# Reshaping a minibinder for a Eubacteriales AP endonuclease

The target is an AP endonuclease from Eubacteriales.

Target sequence: MIINGVELECDVLDVATLKTIQKESERVANIEKEIAPIQDEIEQIEAMCHIIFDFFNHIFGEGTAKKLFGDKVSLALCMDAFESFMKQKAEQEETFQKRAEKYSGNRSQRRKKA

Starting binder: MDDFSEEGWKVLRGILKVLYKLFDKKIKEKIEEAEKEGGKEEVEEVKEARDELKSLFEEMESGPDGEEGAVKLFRFLKEYLDDGDFFKNFFN

This is the structural model for those sequences.
């Protein structure tokens, strides 16, 4: 998949990869708990960025956030990357669902036509 | 149809809740400062942004189409986060 112009290898149908995505997604979904102790608004934004950096590094391997974001700590860039990842993940899942339905439904349909 | 999985929507909602609280807190501070020192036009612009922010957050949390609300809130906040001058002025 391609995120922020960077080509990354991800098989969203691989069980180990899916478990990692699920774990990281749950961690980020609970981001409010990690941010709540921080008083300074700029530090809150930095912490959010680093949480998203870890999301990508844990899923795709160490160094991924560096490839995606360089030296920038930008929540806007992080949100762009997250949006792109989740859209492409959903597209891969949809493609798999269509293949599964095609094999099940088309087998039944062909038998009836015959 | 679904741009995100259910996990994706949970993540987006979590991030947007934190951003909403951050922006709401800062907007209240800016309104208080502007009422003492700023011009009338500056105060009205900030209040309009606050009203829109609150409306989008309520749509996300309690609206009939919460996912559409989340997308709208994300777009609203992203415009401000992409504008380096606004971001710098808003949080300083």
């Amino acid at each position: 998949m391609i995120i922020n112009g960077v080509e990354l290898e991800c098989d969203v149908l691989d069980v180990a990869t899916l478990k990692t995505i699920q774990k990281e997604s749950e961690r980020v979904a609970n981001i409010e708990k990690e941010i709540a102790p921080i008083q300074d608004e700029i530090e809150q934004i930095e912490a959010m960025c680093h949480i998203i950096f870890d999301f990508f590094n844990h899923i795709f391997g160490e160094g991924t956030a560096k490839k995606l974001f360089g030296d920038k700590v930008s929540l806007a860039l992080c949100m762009d990357a997250f949006e792109s990842f989740m859209k492409q993940k959903a597209e891969q899942e949809e493609t798999f669902q269509k293949r599964a339905e095609k094999y099940s439904g088309n087998r039944s349909q062909r038998r009836k036509k015959a | 149809m679904d741009d995100f999985s259910e996990e994706g929507w949970k993540v987006l909602r979590g991030i947007l809740k934190v951003l909403y609280k951050l922006f709401d807190k800062k907007i209240k501070e800016k309104i208080e400062e502007a009422e003492k020192e700023g011009g009338k036009e500056e105060v009205e612009e900030v209040k309009e942004a606050r009203d829109e922010l609150k409306s989008l957050f309520e749509e996300m949390e309690s609206g009939p189409d919460g996912e559409e609300g989340a997308v709208k809130l994300f777009r609203f906040l992203k415009e401000y986060l992409d504008d380096g001058d606004f971001f710098k002025n808003f949080f300083n």

All structures and binding outcomes here are computed predictions, not measurements.

## Lysine 10 to methionine, valine 11 to isoleucine, leucine 81 to phenylalanine

Do these substitutions improve the binder? It appears not; predicted binding holds steady. On the binder's first helix, Met10 settles against target Glu26 and Ala29, while Ile11 trades target Ala29 for Phe55. On the third helix, Phe81 meets target Leu75. The extra packing brings no clear benefit, so the starting design remains the running best.

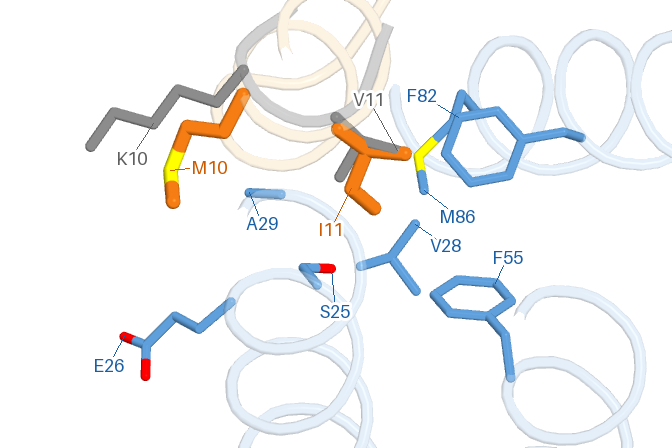
Valine 11 to isoleucine and lysine 10 to methionine near target Glu26, Ala29 and Phe55, with old side chains gray, new ones orange and target residues blue. Here and below, any dashes link polar atoms that lie close in one sampled model; the text follows the consensus of the predictions, so the two can differ.

## Glutamate 7 to lysine, leucine 19 to tyrosine, leucine 81 to isoleucine

What does this trio do to binding? It weakens it in the prediction, and the binder shifts position. Lys7 cannot keep glutamate's salt bridge to target Lys89, Tyr19 exchanges target Met48 for Met79, and Ile81 finds no stable partner. Any of these could contribute.

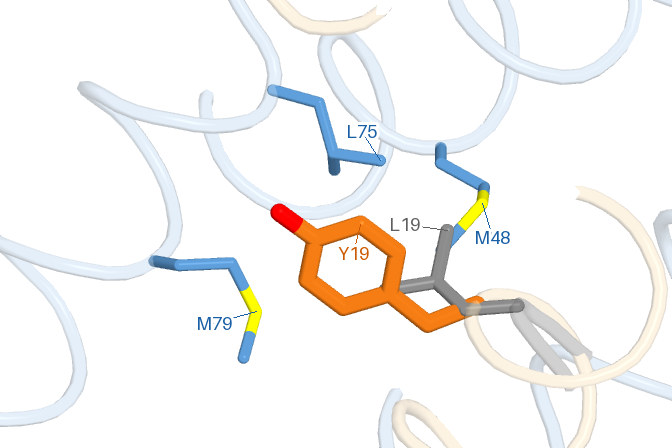
Leucine 19 to tyrosine beside target Met48, Leu75 and Met79.

## Leucine 19 to methionine, leucine 22 to phenylalanine

Is this pair likely to make the binder stickier? No, likely less sticky. Both replacements are hydrophobic, yet Met19 loses target Met48, and Phe22 loses target Gln44 and Ile45. Leucine's branched shape may suit this stretch of the first helix better.

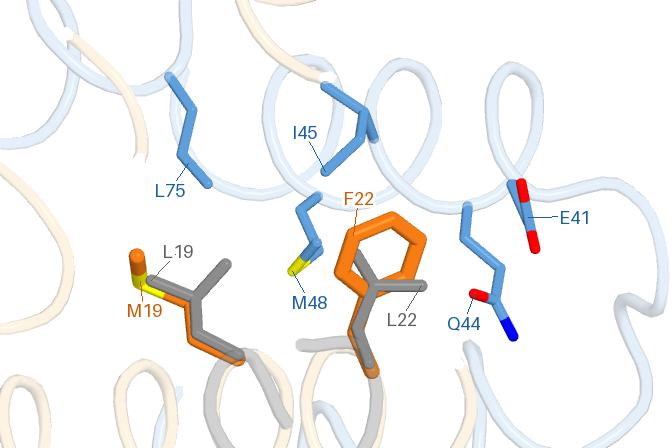
Leucine 22 to phenylalanine and leucine 19 to methionine near target Gln44, Ile45 and Met48.

## Glutamate 7 to aspartate, phenylalanine 91 to alanine

Could you tell me whether these substitutions hurt the interaction? No, it probably stays the same. The shorter Asp7 leaves target Gln22 and Lys89 for Ser25. In the binder's tail, Ala91 gives up the ring that lay against target Glu41 and Ile45. Neither that ring nor the Lys89 salt bridge seems essential.

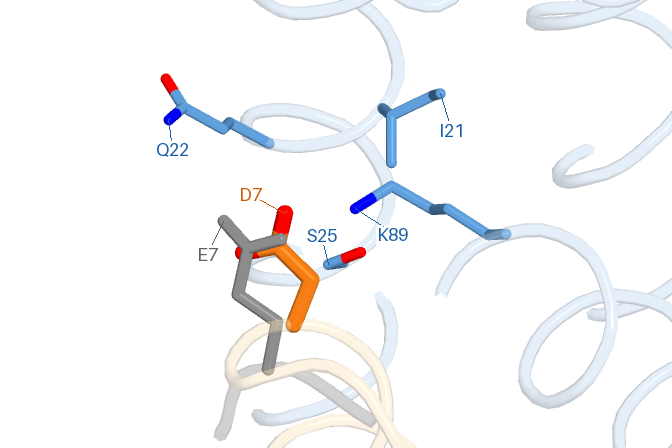
Glutamate 7 to aspartate near target Gln22, Ser25 and Lys89.

## Arginine 75 to tyrosine, aspartate 82 to proline

Does this variant show enhanced affinity over the running best? No, predicted affinity is comparable. Binder Arg75 has no lasting contact, whereas Tyr75 hydrogen-bonds to target Glu83. Pro82 loses a faint touch on target Ala76. Proline can disrupt a helix and might mask a gain, though this variant cannot show that.

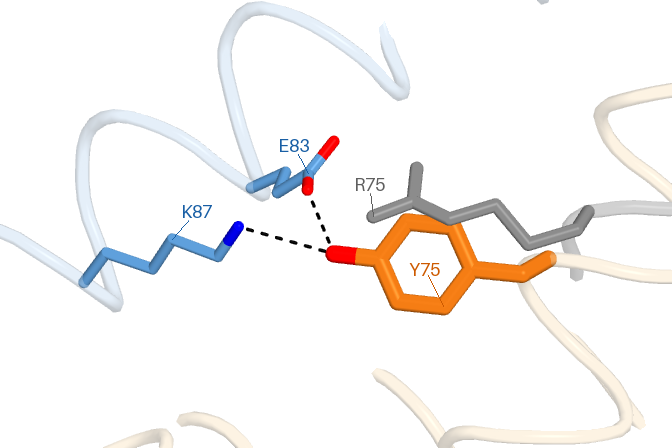
Arginine 75 to tyrosine beside target Glu83 and Lys87.

## Aspartate 3 to phenylalanine, valine 18 to isoleucine, glutamate 29 to proline

Do these substitutions compromise recognition of the target? Yes, according to the prediction. Phe3 only grazes target Lys87, where aspartate sits snugly. Ile18 keeps all of valine's partners, and Pro29 removes a negative charge near target Glu41. The contacts offer little explanation, but proline may strain the first helix.

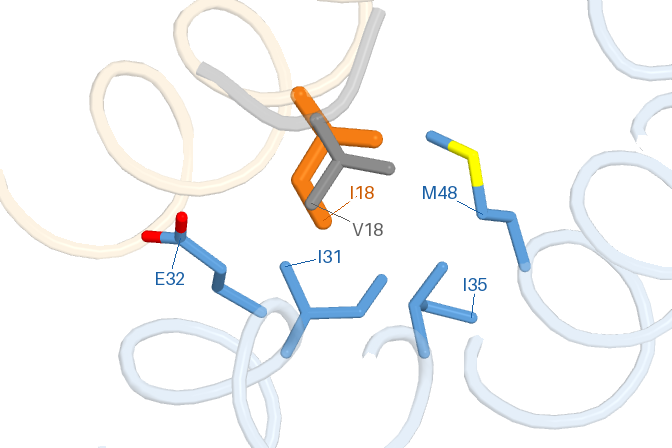
Valine 18 to isoleucine among target Ile31, Glu32, Ile35 and Met48.

## Phenylalanine 74 to tryptophan, arginine 75 to lysine

Is the binder improved by this pair? It appears not; predicted binding barely moves. On the third helix, Trp74 keeps phenylalanine's contact with target Met79 but loses Glu83. Lys75, like arginine, stays unengaged.

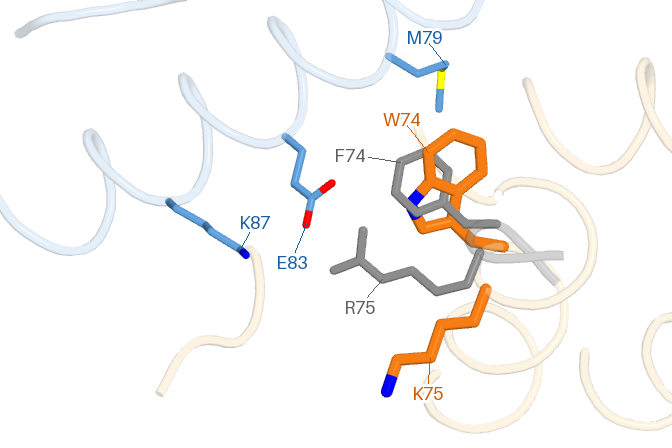
Phenylalanine 74 to tryptophan and arginine 75 to lysine near target Met79, Glu83 and Lys87.

## Lysine 10 to aspartate, valine 18 to serine, leucine 22 to tyrosine

What do these substitutions do to binding? They are predicted to weaken it, and no reliable bound arrangement emerges. New contacts therefore cannot be read. Binder Val18 normally nestles among target Ile31, Ile35 and Met48, a greasy site that plausibly disfavors small, polar serine. Tyr22 or Asp10 could also be responsible.

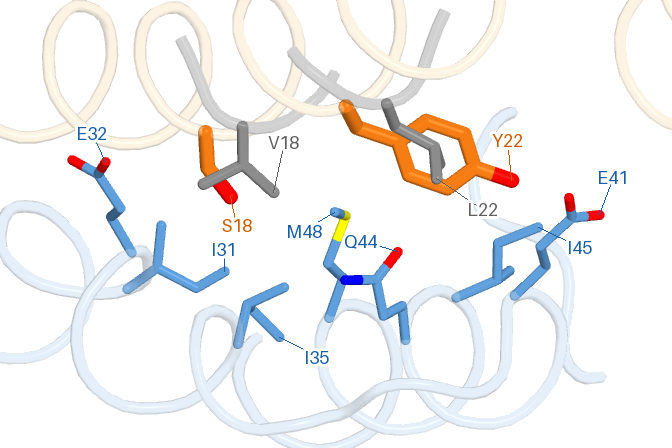
Valine 18 to serine and leucine 22 to tyrosine with target Ile31, Ile35, Ile45 and Met48.

## Glutamate 7 to glutamine, valine 11 to methionine, aspartate 65 to glutamate

Is this trio likely to make the binder stickier? Yes, likely stickier, and all three carry forward into a new running best. Met11 reaches target Phe55 while keeping Val28 and Phe82. Binder Leu12 gains target Met86 and binder Ile15 gains Phe82, although binder Leu19 loses Leu75. Gln7 moves to target Ser25, and Glu65, in a loop, has no stable contact.

Ile11 also reaches Phe55 without a predicted gain, so that contact alone is probably not enough. Flexible methionine may let the whole helix seat better.

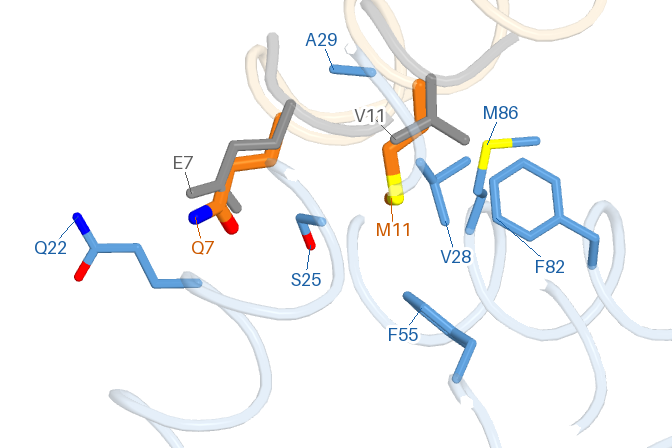
Valine 11 to methionine and glutamate 7 to glutamine near target Ser25, Val28, Phe55 and Phe82.

## Methionine 11 to valine, phenylalanine 91 to leucine

Is this pair likely to hurt the interaction? Yes, it likely does. Val11 falls short of target Phe55, and the neighboring Leu12 and Ile15 lose their new contacts. Leu91 still touches target Ile45. Since even alanine seems tolerated at binder position 91, losing methionine is the likelier cause, and Met11 stays.

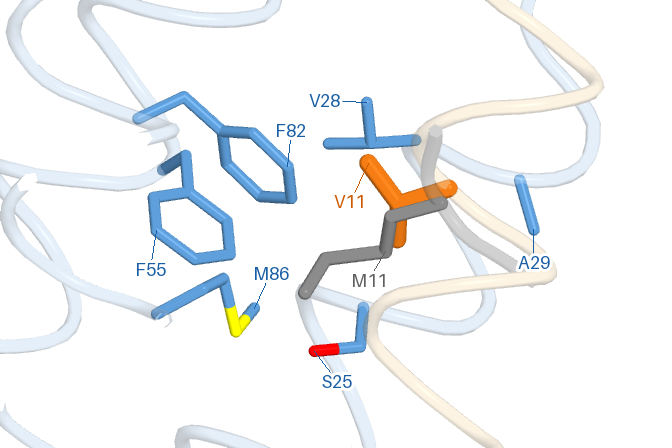
Methionine 11 to valine beside target Val28, Phe55, Phe82 and Met86.

## Methionine 1 to lysine, phenylalanine 91 to arginine

Does this variant have higher affinity than the running best? No, the computed result is similar. Binder position 1 has no regular partner either way. Arg91 lets go of target Ile45, but binder Phe87 takes up that contact, perhaps compensating.

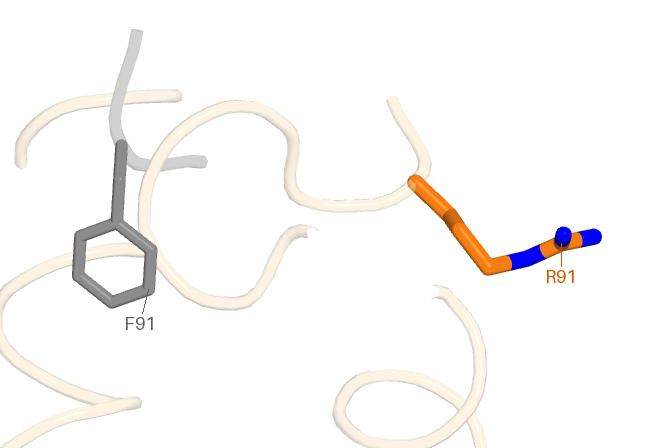
Phenylalanine 91 to arginine, with the old binder overlaid on the new pose and no target residue close enough to draw.

## Glutamine 7 to methionine, glutamate 29 to lysine

Does this pair compromise recognition? No, modelled recognition is unaffected. Met7 adds target Glu26 to its contact with Ser25. Lys29 removes the like-charge pairing with target Glu41 but forms no salt bridge. That repulsion seems to cost little.

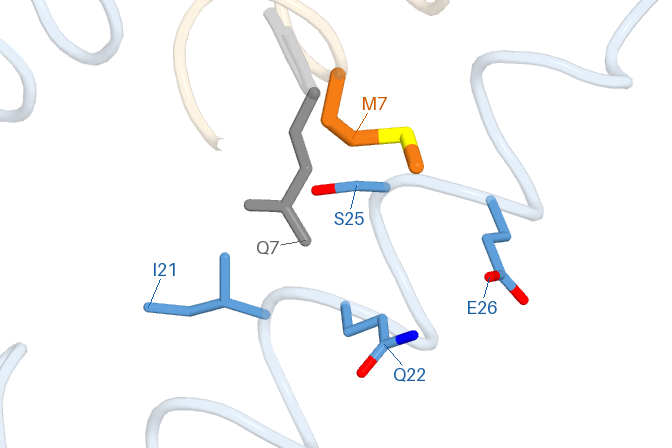
Glutamine 7 to methionine beside target Ser25 and Glu26.

## Isoleucine 27 to phenylalanine, arginine 75 to tyrosine

Do these substitutions improve the binder? It appears so; predicted binding strengthens, and both join the running best. Unlike arginine, Tyr75 lays a ring against target Glu83 and hydrogen-bonds to Glu83 and Lys87. Binder Phe4 loses Lys87 in turn.

Phe27 has no stable target contact but could act through the binder's fold. Tyr75 makes no clear difference in its earlier pairing with Pro82, so its benefit may depend on context.

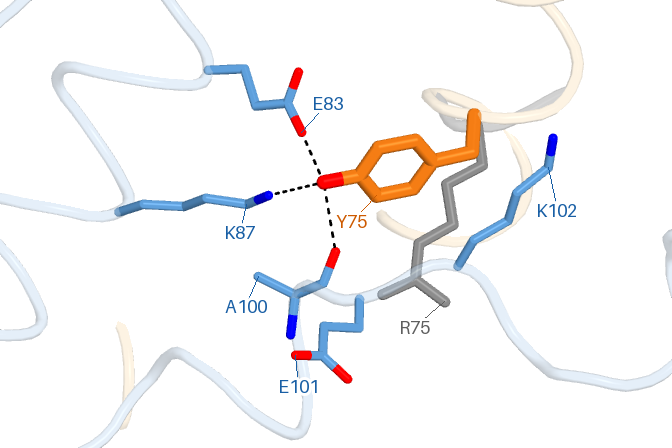
Arginine 75 to tyrosine near target Glu83 and Lys87, with the old binder overlaid on the new pose.

## Lysine 17 to serine, phenylalanine 87 to asparagine

What does this pair do to binding? Nothing notable in the prediction. Ser17 only brushes target Glu32, which lysine leans on, and Asn87 drops light contacts with target Ile45 and Leu75. Both binder positions look peripheral.

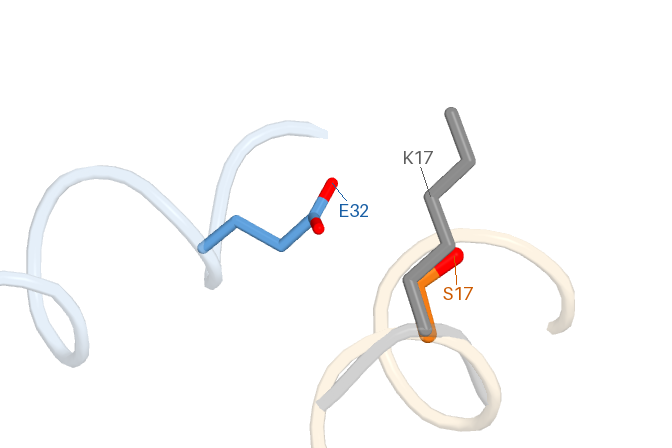
Lysine 17 to serine beside target Glu32.

## Glutamate 52 to methionine, phenylalanine 76 to leucine, leucine 81 to phenylalanine

Is this trio likely to make the binder stickier? No, likely less sticky. Phe81 touches the same target residues as leucine (Leu75, Ala76 and Met79), while binder positions 52 and 76 stay off the interface. The contacts do not explain the decline; altered packing within the binder is one possibility.

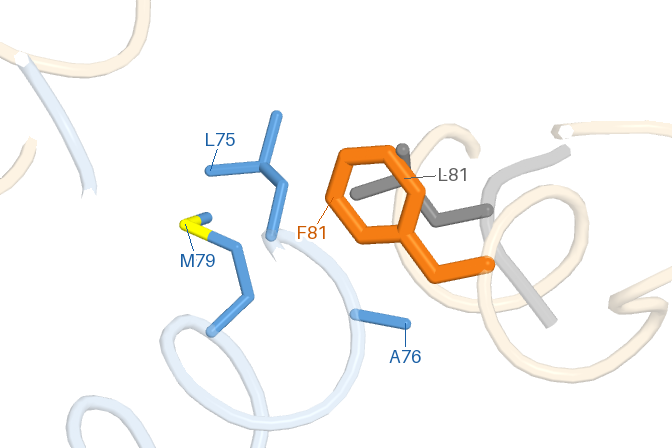
Leucine 81 to phenylalanine against target Leu75, Ala76 and Met79.

## Lysine 25 to glutamine, phenylalanine 74 to tryptophan

Are these substitutions likely to hurt the interaction? No, they should actually help, and both are kept. Trp74 retains target Met79 and Glu83, adds Phe82, and hydrogen-bonds to Glu83, which phenylalanine's ring cannot do. Gln25 surrenders a salt bridge to target Glu41, while binder Phe90 gains Glu41 and Ile42.

Tryptophan engages less of the target when paired with Lys75, so Tyr75 may help position it here. Its share of the gain cannot be separated from that of Gln25.

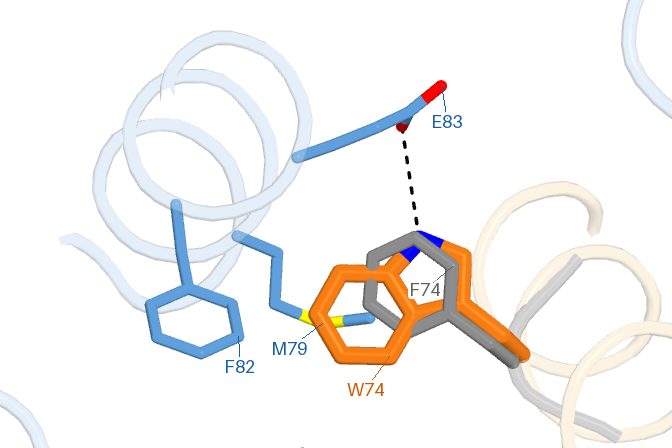
Phenylalanine 74 to tryptophan against target Met79, Phe82 and Glu83.

## The resulting design

This last variant is the best overall, with a confidently modelled interface and far better predicted binding than the start. It carries Gln7, Met11, Gln25, Phe27, Glu65, Trp74 and Tyr75.

Final binder: MDDFSEQGWKMLRGILKVLYKLFDQKFKEKIEEAEKEGGKEEVEEVKEARDELKSLFEEMESGPEGEEGAVKLWYFLKEYLDDGDFFKNFFN

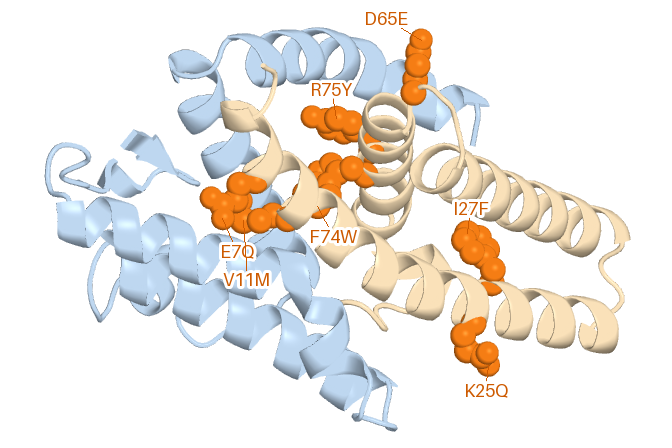
The whole final complex, with the target pale blue, the binder pale orange and side chains that differ from the start shown as orange spheres.

## What this target wants

The predictions favor a hydrophobic stripe along the binder's first helix. Long, flexible Met11 reaches target Phe55 and Phe82, and Ile15 covers target Val28 and Phe82. Compact Val18 sits among target Ile31, Ile35 and Met48, followed by leucines at binder positions 19 and 22.

On the third helix, they favor aromatics that can hydrogen-bond, with Trp74 and Tyr75 converging on target Glu83. Binder Leu81 covers target Leu75, Ala76 and Met79. Salt bridges flank this core, from binder Lys21 to target Glu32 and from binder Lys78 to target Asp80 and Glu83. Binder positions 7, 17, 87 and 91 seem more forgiving.

The predictions argue against replacing Leu19 or Leu22 with aromatics, shortening Met11, putting a polar residue at binder position 18, or placing proline in the first helix. Each warning comes from variants with several substitutions, so it remains an inference.